Changes to an antibody Fv at its interface with ribosomal protein L7ae

Target, 50S ribosomal protein L7ae from an Erysipelotrichaceae bacterium: MNSSSLQFLGLVKKAGAVVYGDALMESIRNKKVYVVLLSDRASERTKKQIKDKCTFYQIRLFEDVPGEVFTDFSGKTVAAFGIDNQKMASKIVRDEKR

Starting Fv: VH: EVQLVESGGGLVQPGGSLRLSCATSGYTVSTYLNHWMRQAPGKGLEWVAGIMSSLGLTSYADSVKGRFTISVDKSKNTLYLQMNSLRAEDTAVYYCARQQSKKKGISLRIIDVWGQGTLVTVSS VL: DIQMTQSPSSLSASVGDRVTITCRASQDILFYLNWYQQKPGKAPKLLIYYTDDLQSGVPSRFSGSGSGTDYTLTISSLQPEDFATYYCQQSFDKRLTFGAGTKVEIK

Co-folded model of the target and the binder:
Amino acid sequence: MNSSSLQFLGLVKKAGAVVYGDALMESIRNKKVYVVLLSDRASERTKKQIKDKCTFYQIRLFEDVPGEVFTDFSGKTVAAFGIDNQKMASKIVRDEKR
Amino acid sequence: EVQLVESGGGLVQPGGSLRLSCATSGYTVSTYLNHWMRQAPGKGLEWVAGIMSSLGLTSYADSVKGRFTISVDKSKNTLYLQMNSLRAEDTAVYYCARQQSKKKGISLRIIDVWGQGTLVTVSS
Amino acid sequence: DIQMTQSPSSLSASVGDRVTITCRASQDILFYLNWYQQKPGKAPKLLIYYTDDLQSGVPSRFSGSGSGTDYTLTISSLQPEDFATYYCQQSFDKRLTFGAGTKVEIK
Repeated sequence: MNSSSLQFLGLVKKAGAVVYGDALMESIRNKKVYVVLLSDRASERTKKQIKDKCTFYQIRLFEDVPGEVFTDFSGKTVAAFGIDNQKMASKIVRDEKR
Repeated sequence: EVQLVESGGGLVQPGGSLRLSCATSGYTVSTYLNHWMRQAPGKGLEWVAGIMSSLGLTSYADSVKGRFTISVDKSKNTLYLQMNSLRAEDTAVYYCARQQSKKKGISLRIIDVWGQGTLVTVSS
Repeated sequence: DIQMTQSPSSLSASVGDRVTITCRASQDILFYLNWYQQKPGKAPKLLIYYTDDLQSGVPSRFSGSGSGTDYTLTISSLQPEDFATYYCQQSFDKRLTFGAGTKVEIK
């Protein structure tokens, strides 16, 4: 991901437009998440699980995102999170297209 | 080299059944999203069904739901389409195809490899 | 389902012509648009994925563009081997849909 998109993820997190943990898989299944980000520090099992789900449900996945992005989710570090705001997710996808 | 080869097409009467096979090589079919597409003679392409076998998940076009079943045999690396209650409008060349996410770091939705097709004719 | 409206349904062109084919989706598909070439009796061949990314082995005279609902395939200088039917296809939704096709014929 480019540096401006990584900066924008900070705003997405501050806005609370994220879903993570147990809720993430449910949100992928019912398409209430529009982009998923996967940490480069996630286990291979977790990477495969997230990748396969996003593939089947046709959710945009950014793999190998720098692990520092995944800190400070209610004081915890997560392996992945989703963006549940369509406008913010679309902005990231458009900016990464350039 | 990734290859997909369809077989099992033929002539069948309306209301009949037929099972299509898609022998795959060069990738593990159970870990990719795989599709069946079809093309009626002189017509365009239509998506029929998809399967992500590693998740136990399938999807179908409305026109075939309840009549067709997509499946995978992991030990044979083979994709199947069981077609029941066949209708004249099911007459088509049937293709299997692989979806790949392509490009490290981002997931894209690429149908990059297709088989050569097998003809199914539903006629009296 | 997402409707894909492809225009024109057919066209006639000469070798060396610039050819433009358009595809309009019934909703924003956020660049998840692929283009295929199909010759009679053959399987479709992927040309372009994700709007404008060229598949390996596809000549650079093929290019894609677009965003939102409107997408375009361009052949900058038509060659004899390019006479075929071209299809757009969206992969935004798990229910994949194709355009009706554009037949490119020799003038």

Residues were numbered sequentially along each chain; binder residues carry VH or VL, and all others belong to the target. Every structure and binding effect here was computed, and none was measured.

The site ran from the helix bearing D52, K53, T55, F56 and Y57, through the Q58 to E63 stretch, to a second helix bearing S90, R94 and K97. In the starting model, VH covered the first helix and paired backbone to backbone with L61 and E63, while VL lay against R60 and the second helix. Each mutant was made from, and compared with, the best design so far, called the working design.

The first mutant was VL F31K, in CDR-L1, where the phenylalanine rested against R94 and K97. Once the change was introduced, the predicted interaction weakened sharply, and it was dropped. No reliable pose emerged. Lysine probably suited the spot poorly because it removed a flat ring and put a positive charge beside two basic residues.

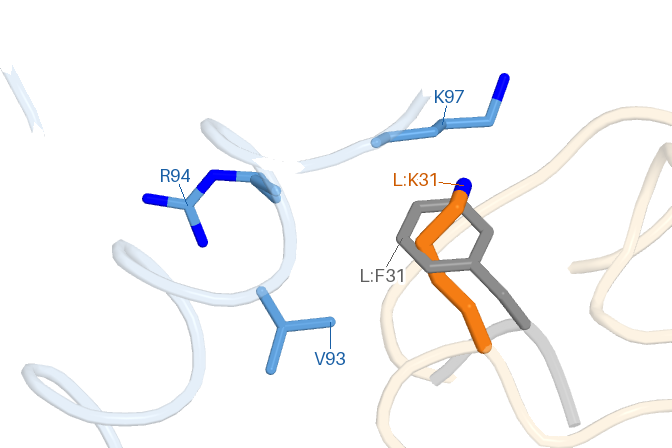
VL F31K near V93, R94 and K97, with the old side chain gray, the new one orange and target residues blue. Each close-up shows one of several predicted models, with close polar atoms joined by dashes; the text follows the consensus of the predictions, so the two can differ.

VL F31T put a small, uncharged side chain in place of the same ring. With it, predicted affinity fell steeply, and the phenylalanine stayed. The model again could not place the binder with confidence. Charge repulsion could not explain this mutant, which suggested that the ring's broad contact with the long stems of R94 and K97 mattered in itself.

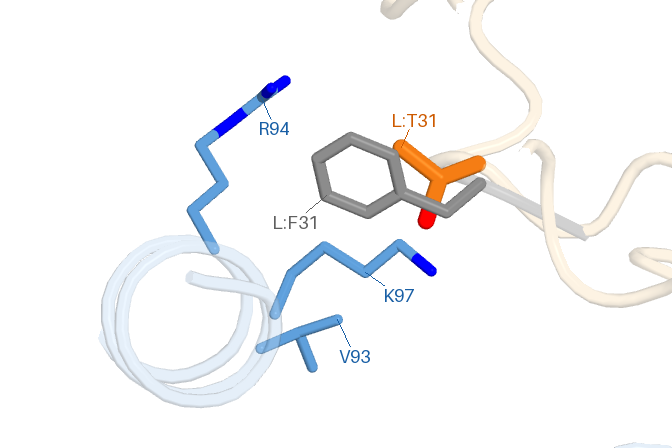
VL F31T, laid onto the earlier design's pose, with V93, R94 and K97.

VH S59T and VL L30F were made together. VH S59 only grazed F56, and VL L30 lay against S90. The mutant was predicted to hold the target less firmly and was set aside. Yet the threonine leaned on F56, the phenylalanine spread over Q86, S90 and V93, and contacts with I59 and Y57 appeared elsewhere. The added contacts did not explain the loss, and neither change could be singled out.

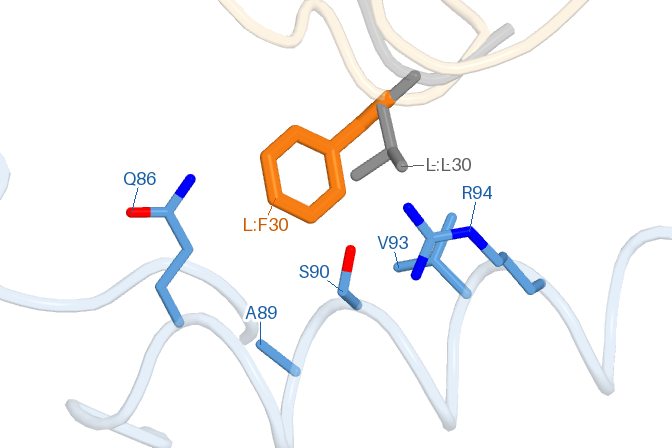
VL L30F with Q86, A89, S90, V93 and R94.

VH I106V shortened a CDR-H3 side chain that sat against F62. With valine installed, the model gave a roughly equivalent binder, so isoleucine was retained. Valine still reached F62, and the missing carbon apparently contributed little.

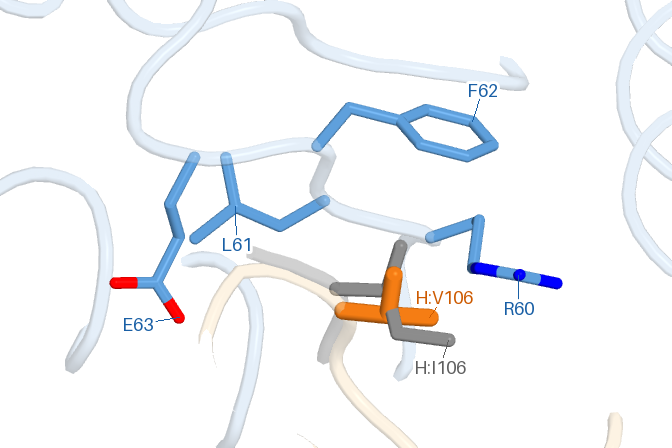
VH I106V beside R60, L61, F62 and E63.

The next mutant combined VH L57E with VL F92N. The leucine, in CDR-H2, lay on F56 and Y57; the phenylalanine, in CDR-L3, made only glancing contact with K31 and Q58. Predicted binding went up, and this became the working design. VH E57 kept the contact with both aromatic rings while adding a salt bridge to K53 and a hydrogen bond to Y57. VL N92 hydrogen-bonded to R60. Elsewhere, VH R109 bonded to the I59 backbone and VL K94 met Y57. Both changes supplied plausible polar partners for basic residues, but their shares of the gain were unknown.

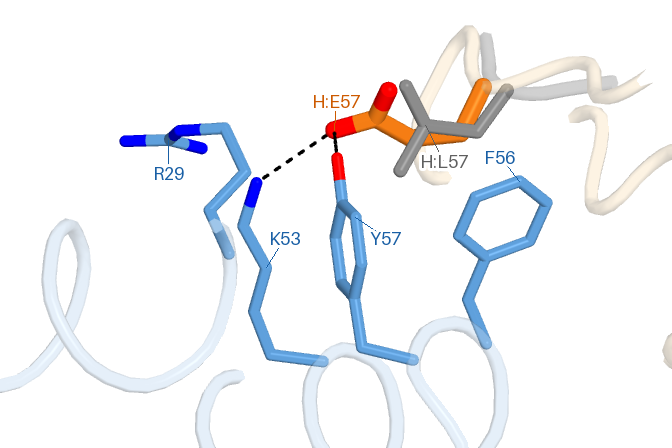
VH L57E with R29, K53, F56 and Y57.

VH R109N replaced a CDR-H3 arginine that lay along Q58 and I59, hydrogen-bonding to both backbones and to the Q58 side chain. What happened to binding, as modelled, was that it went up, and the change was carried forward. The asparagine merely rested against T55, while the VL I29 backbone gained a hydrogen bond to R60. Removing a long, positive side chain near R60 may have eased repulsion or crowding enough to outweigh the lost bonds.

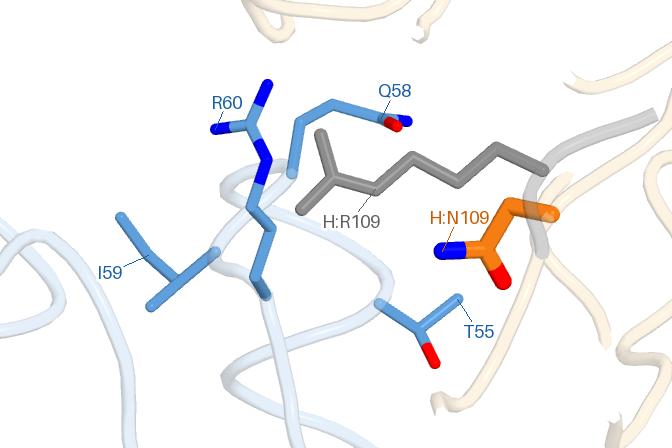
VH R109N with T55, Q58, I59 and R60.

VL Y32D exchanged a CDR-L1 ring lying against R60 for an acid. Once it was introduced, the predicted interaction persisted much as before, and the change was not kept. The aspartate formed a salt bridge with R60, VL Y50 moved against R60, and VH S107 against L61. However, VL I29 lost its bond to R60, and VL L30 lost touch with R60 and V93. The gains and losses seemed to cancel.

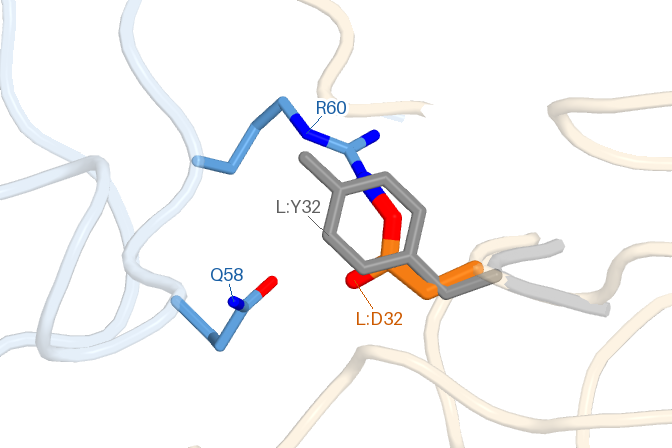
VL Y32D with Q58 and R60.

VH G105E added a side chain where a CDR-H3 glycine just brushed F62. Computed affinity held about steady, and glycine remained. The glutamate lay against E96 and K97 without forming a salt bridge. With an acid and a base both nearby, its charge may have brought no net benefit.

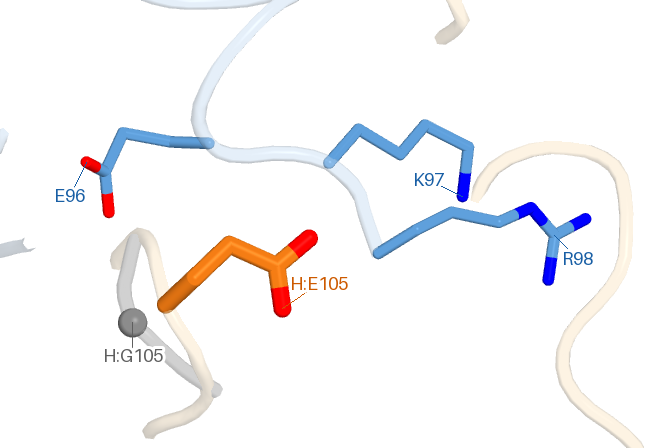
VH G105E near E96, K97 and R98.

VH E57L, a return to the starting residue, was paired with VL Y32L. The glutamate had engaged K53, F56 and Y57, and the tyrosine R60. This mutant was expected to hold the target less firmly and was discarded. VH L57 still covered F56 and Y57 but had no polar bonds to K53 or Y57, and VL L32 still touched R60. Contacts from VL L30 to V93 and VL K94 to F56 disappeared. Since VL position 32 had tolerated aspartate, losing the glutamate was the likelier cause, though the pairing left this unproven.

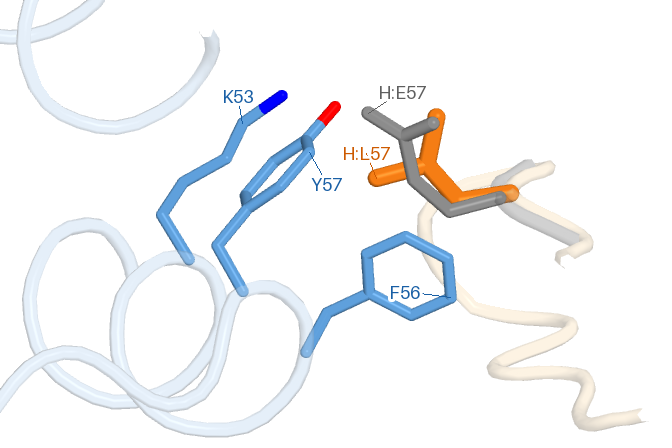
VH E57L with K53, F56 and Y57.

VL I29S altered a residue that reached R60 through a backbone hydrogen bond. With serine installed, the prediction was an inferior binder, and isoleucine stayed. That bond survived and VL S91 settled against Q58, but neighboring VL L30 lost its backbone bond to R60 and its contact with V93, and VH N109 left T55. The isoleucine side chain probably braced CDR-L1, positioning its neighbors for the target.

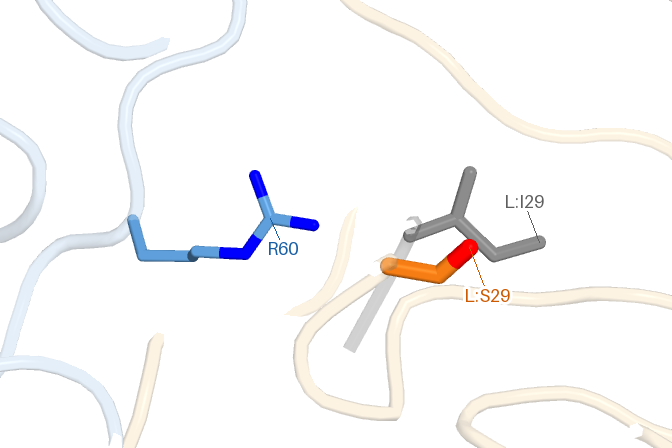
VL I29S with R60.

VL S91K lengthened a CDR-L3 residue that scarcely reached Q58. Predicted binding went down, and the change was dropped. The lysine lay on Q58 and bonded to the T55 backbone, and VL D93 met K31. Meanwhile the VL N92 bond to R60 was lost, as were contacts from VH N109 to T55 and VL F31 to V93. A long cation here may have displaced useful neighbors and sat poorly near R60.

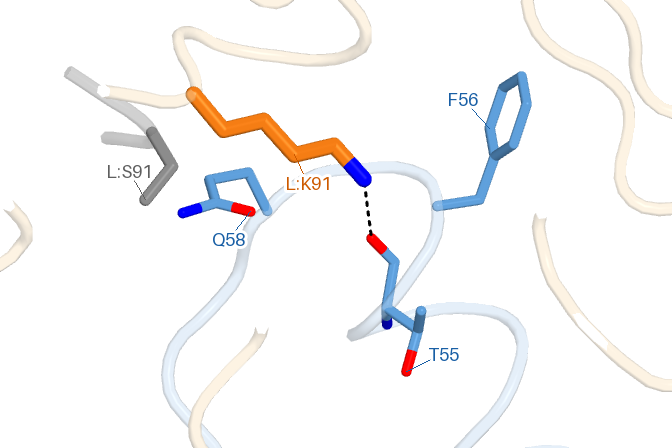
VL S91K with T55, F56 and Q58.

VL N92Y replaced the asparagine that hydrogen-bonded to R60. In the model, binding went up, making this the new working design. The tyrosine lay against R60 and hydrogen-bonded to it through both backbone and side chain. VH I106 gained V93 and VL K94 gained Q58, while VL I29 and VL L30 gave up their hold on R60. Tyrosine probably suited the arginine by offering an aromatic face and a polar group together; asparagine had no ring, and the original phenylalanine no hydroxyl.

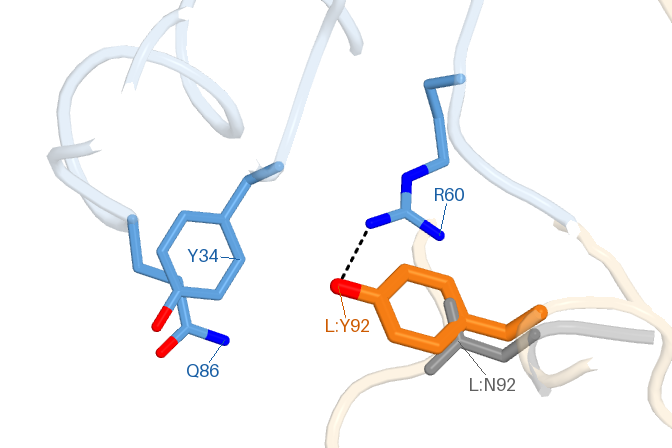
VL N92Y with Y34, R60 and Q86.

VL Y32F removed the hydroxyl from the CDR-L1 ring resting on R60. The modelled interaction was essentially unaltered, and tyrosine was kept. Phenylalanine made the same contact, so the hydroxyl appeared dispensable at this position.

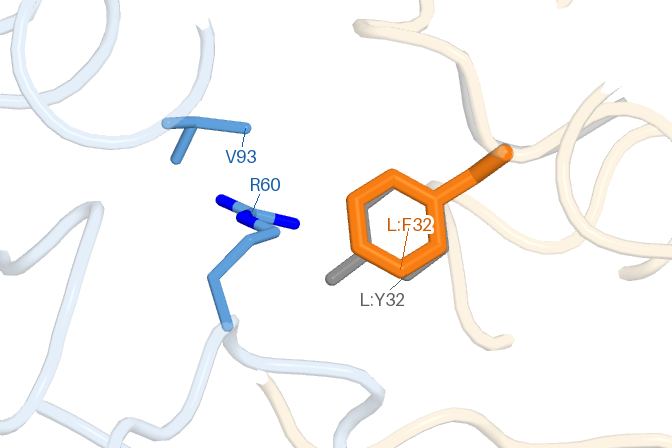
VL Y32F with R60 and V93.

VL S91Q revisited the serine at the fringe of Q58. With it, predicted affinity stayed about level, and the working design was unchanged. The glutamine made a backbone hydrogen bond to Q58, while VH L33 lost contact with T55. Although the surrounding design had changed since the lysine mutant, this suggested that lysine's charge or extra reach had been the difficulty.

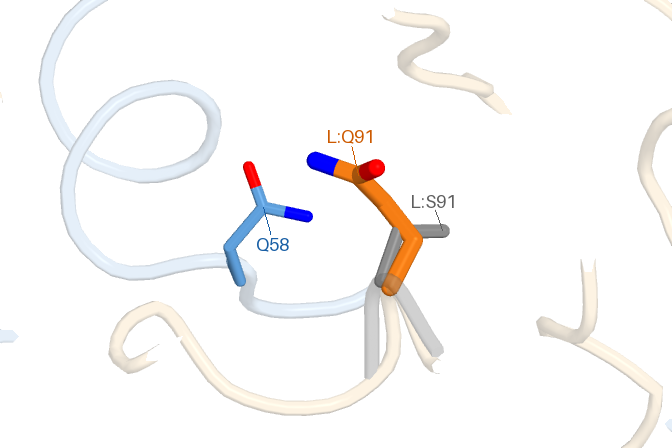
VL S91Q with Q58.

VH M52N and VL F31Y were introduced together. The methionine, in CDR-H2, lay across D52 and F56, and the phenylalanine against R94 and K97. The mutant was predicted to hold the target far less firmly and was rejected. It yielded no dependable pose. Asparagine may have stripped nonpolar cover from F56, or the added hydroxyl may not have fitted at an already sensitive position; the two could not be separated.

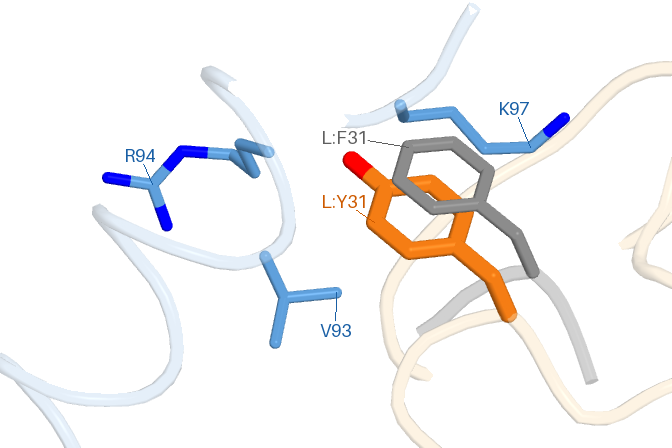
VL F31Y with V93, R94 and K97.

VH S101W placed a large ring where a CDR-H3 serine lightly touched T55. The result was a comparable binder by prediction, and serine was retained. Tryptophan reached K51, but this contact at the edge of the site apparently added little.

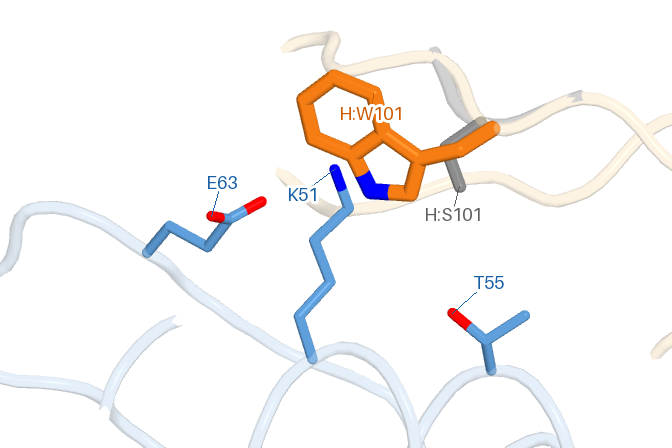
VH S101W with K51, T55 and E63.

The best design overall carried VH L57E, VH R109N and VL F92Y, the last reached by way of asparagine. It was predicted to bind far better than the starting Fv, with a confidently modelled interface.

Final Fv: VH: EVQLVESGGGLVQPGGSLRLSCATSGYTVSTYLNHWMRQAPGKGLEWVAGIMSSLGETSYADSVKGRFTISVDKSKNTLYLQMNSLRAEDTAVYYCARQQSKKKGISLNIIDVWGQGTLVTVSS VL: DIQMTQSPSSLSASVGDRVTITCRASQDILFYLNWYQQKPGKAPKLLIYYTDDLQSGVPSRFSGSGSGTDYTLTISSLQPEDFATYYCQQSYDKRLTFGAGTKVEIK

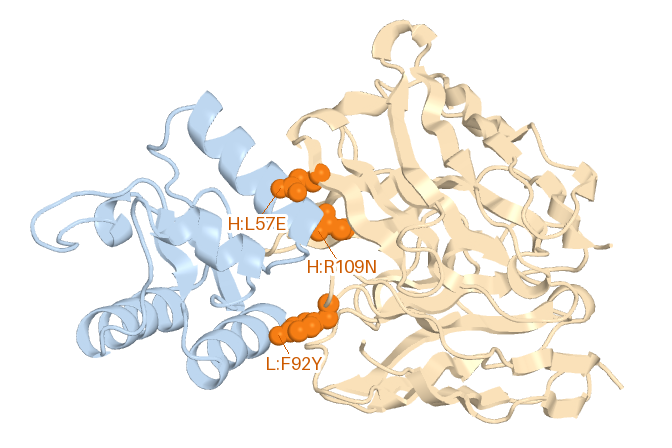
The final complex, with the target pale blue, the binder pale orange and side chains that differ from the start as orange spheres.

Taken together, the predictions favored meeting this target's basic residues with rings and acids. R94 and K97 called for phenylalanine at VL 31, flanked in the model by salt bridges from VL D28 and VL D52. R60 was best served by tyrosine at VL 92, while VL 32 accepted tyrosine, phenylalanine or aspartate. On the first helix, VH L33 and VH M52 covered F56, and the favored designs had glutamate at VH 57 to reach K53 and Y57, although its effect was never isolated. Near Q58, a short, neutral asparagine at VH 109 was preferred to arginine. VH S107 paired with the L61 backbone, and either isoleucine or valine at VH 106 served for F62.

The predictions argued against lysine or threonine at VL 31, long positive side chains at VL 91 and VH 109, and serine in place of VL I29. The pairs VH M52N with VL F31Y and VH S59T with VL L30F were also disfavored. Larger side chains at VH 101 and VH 105 added contacts but no predicted gain.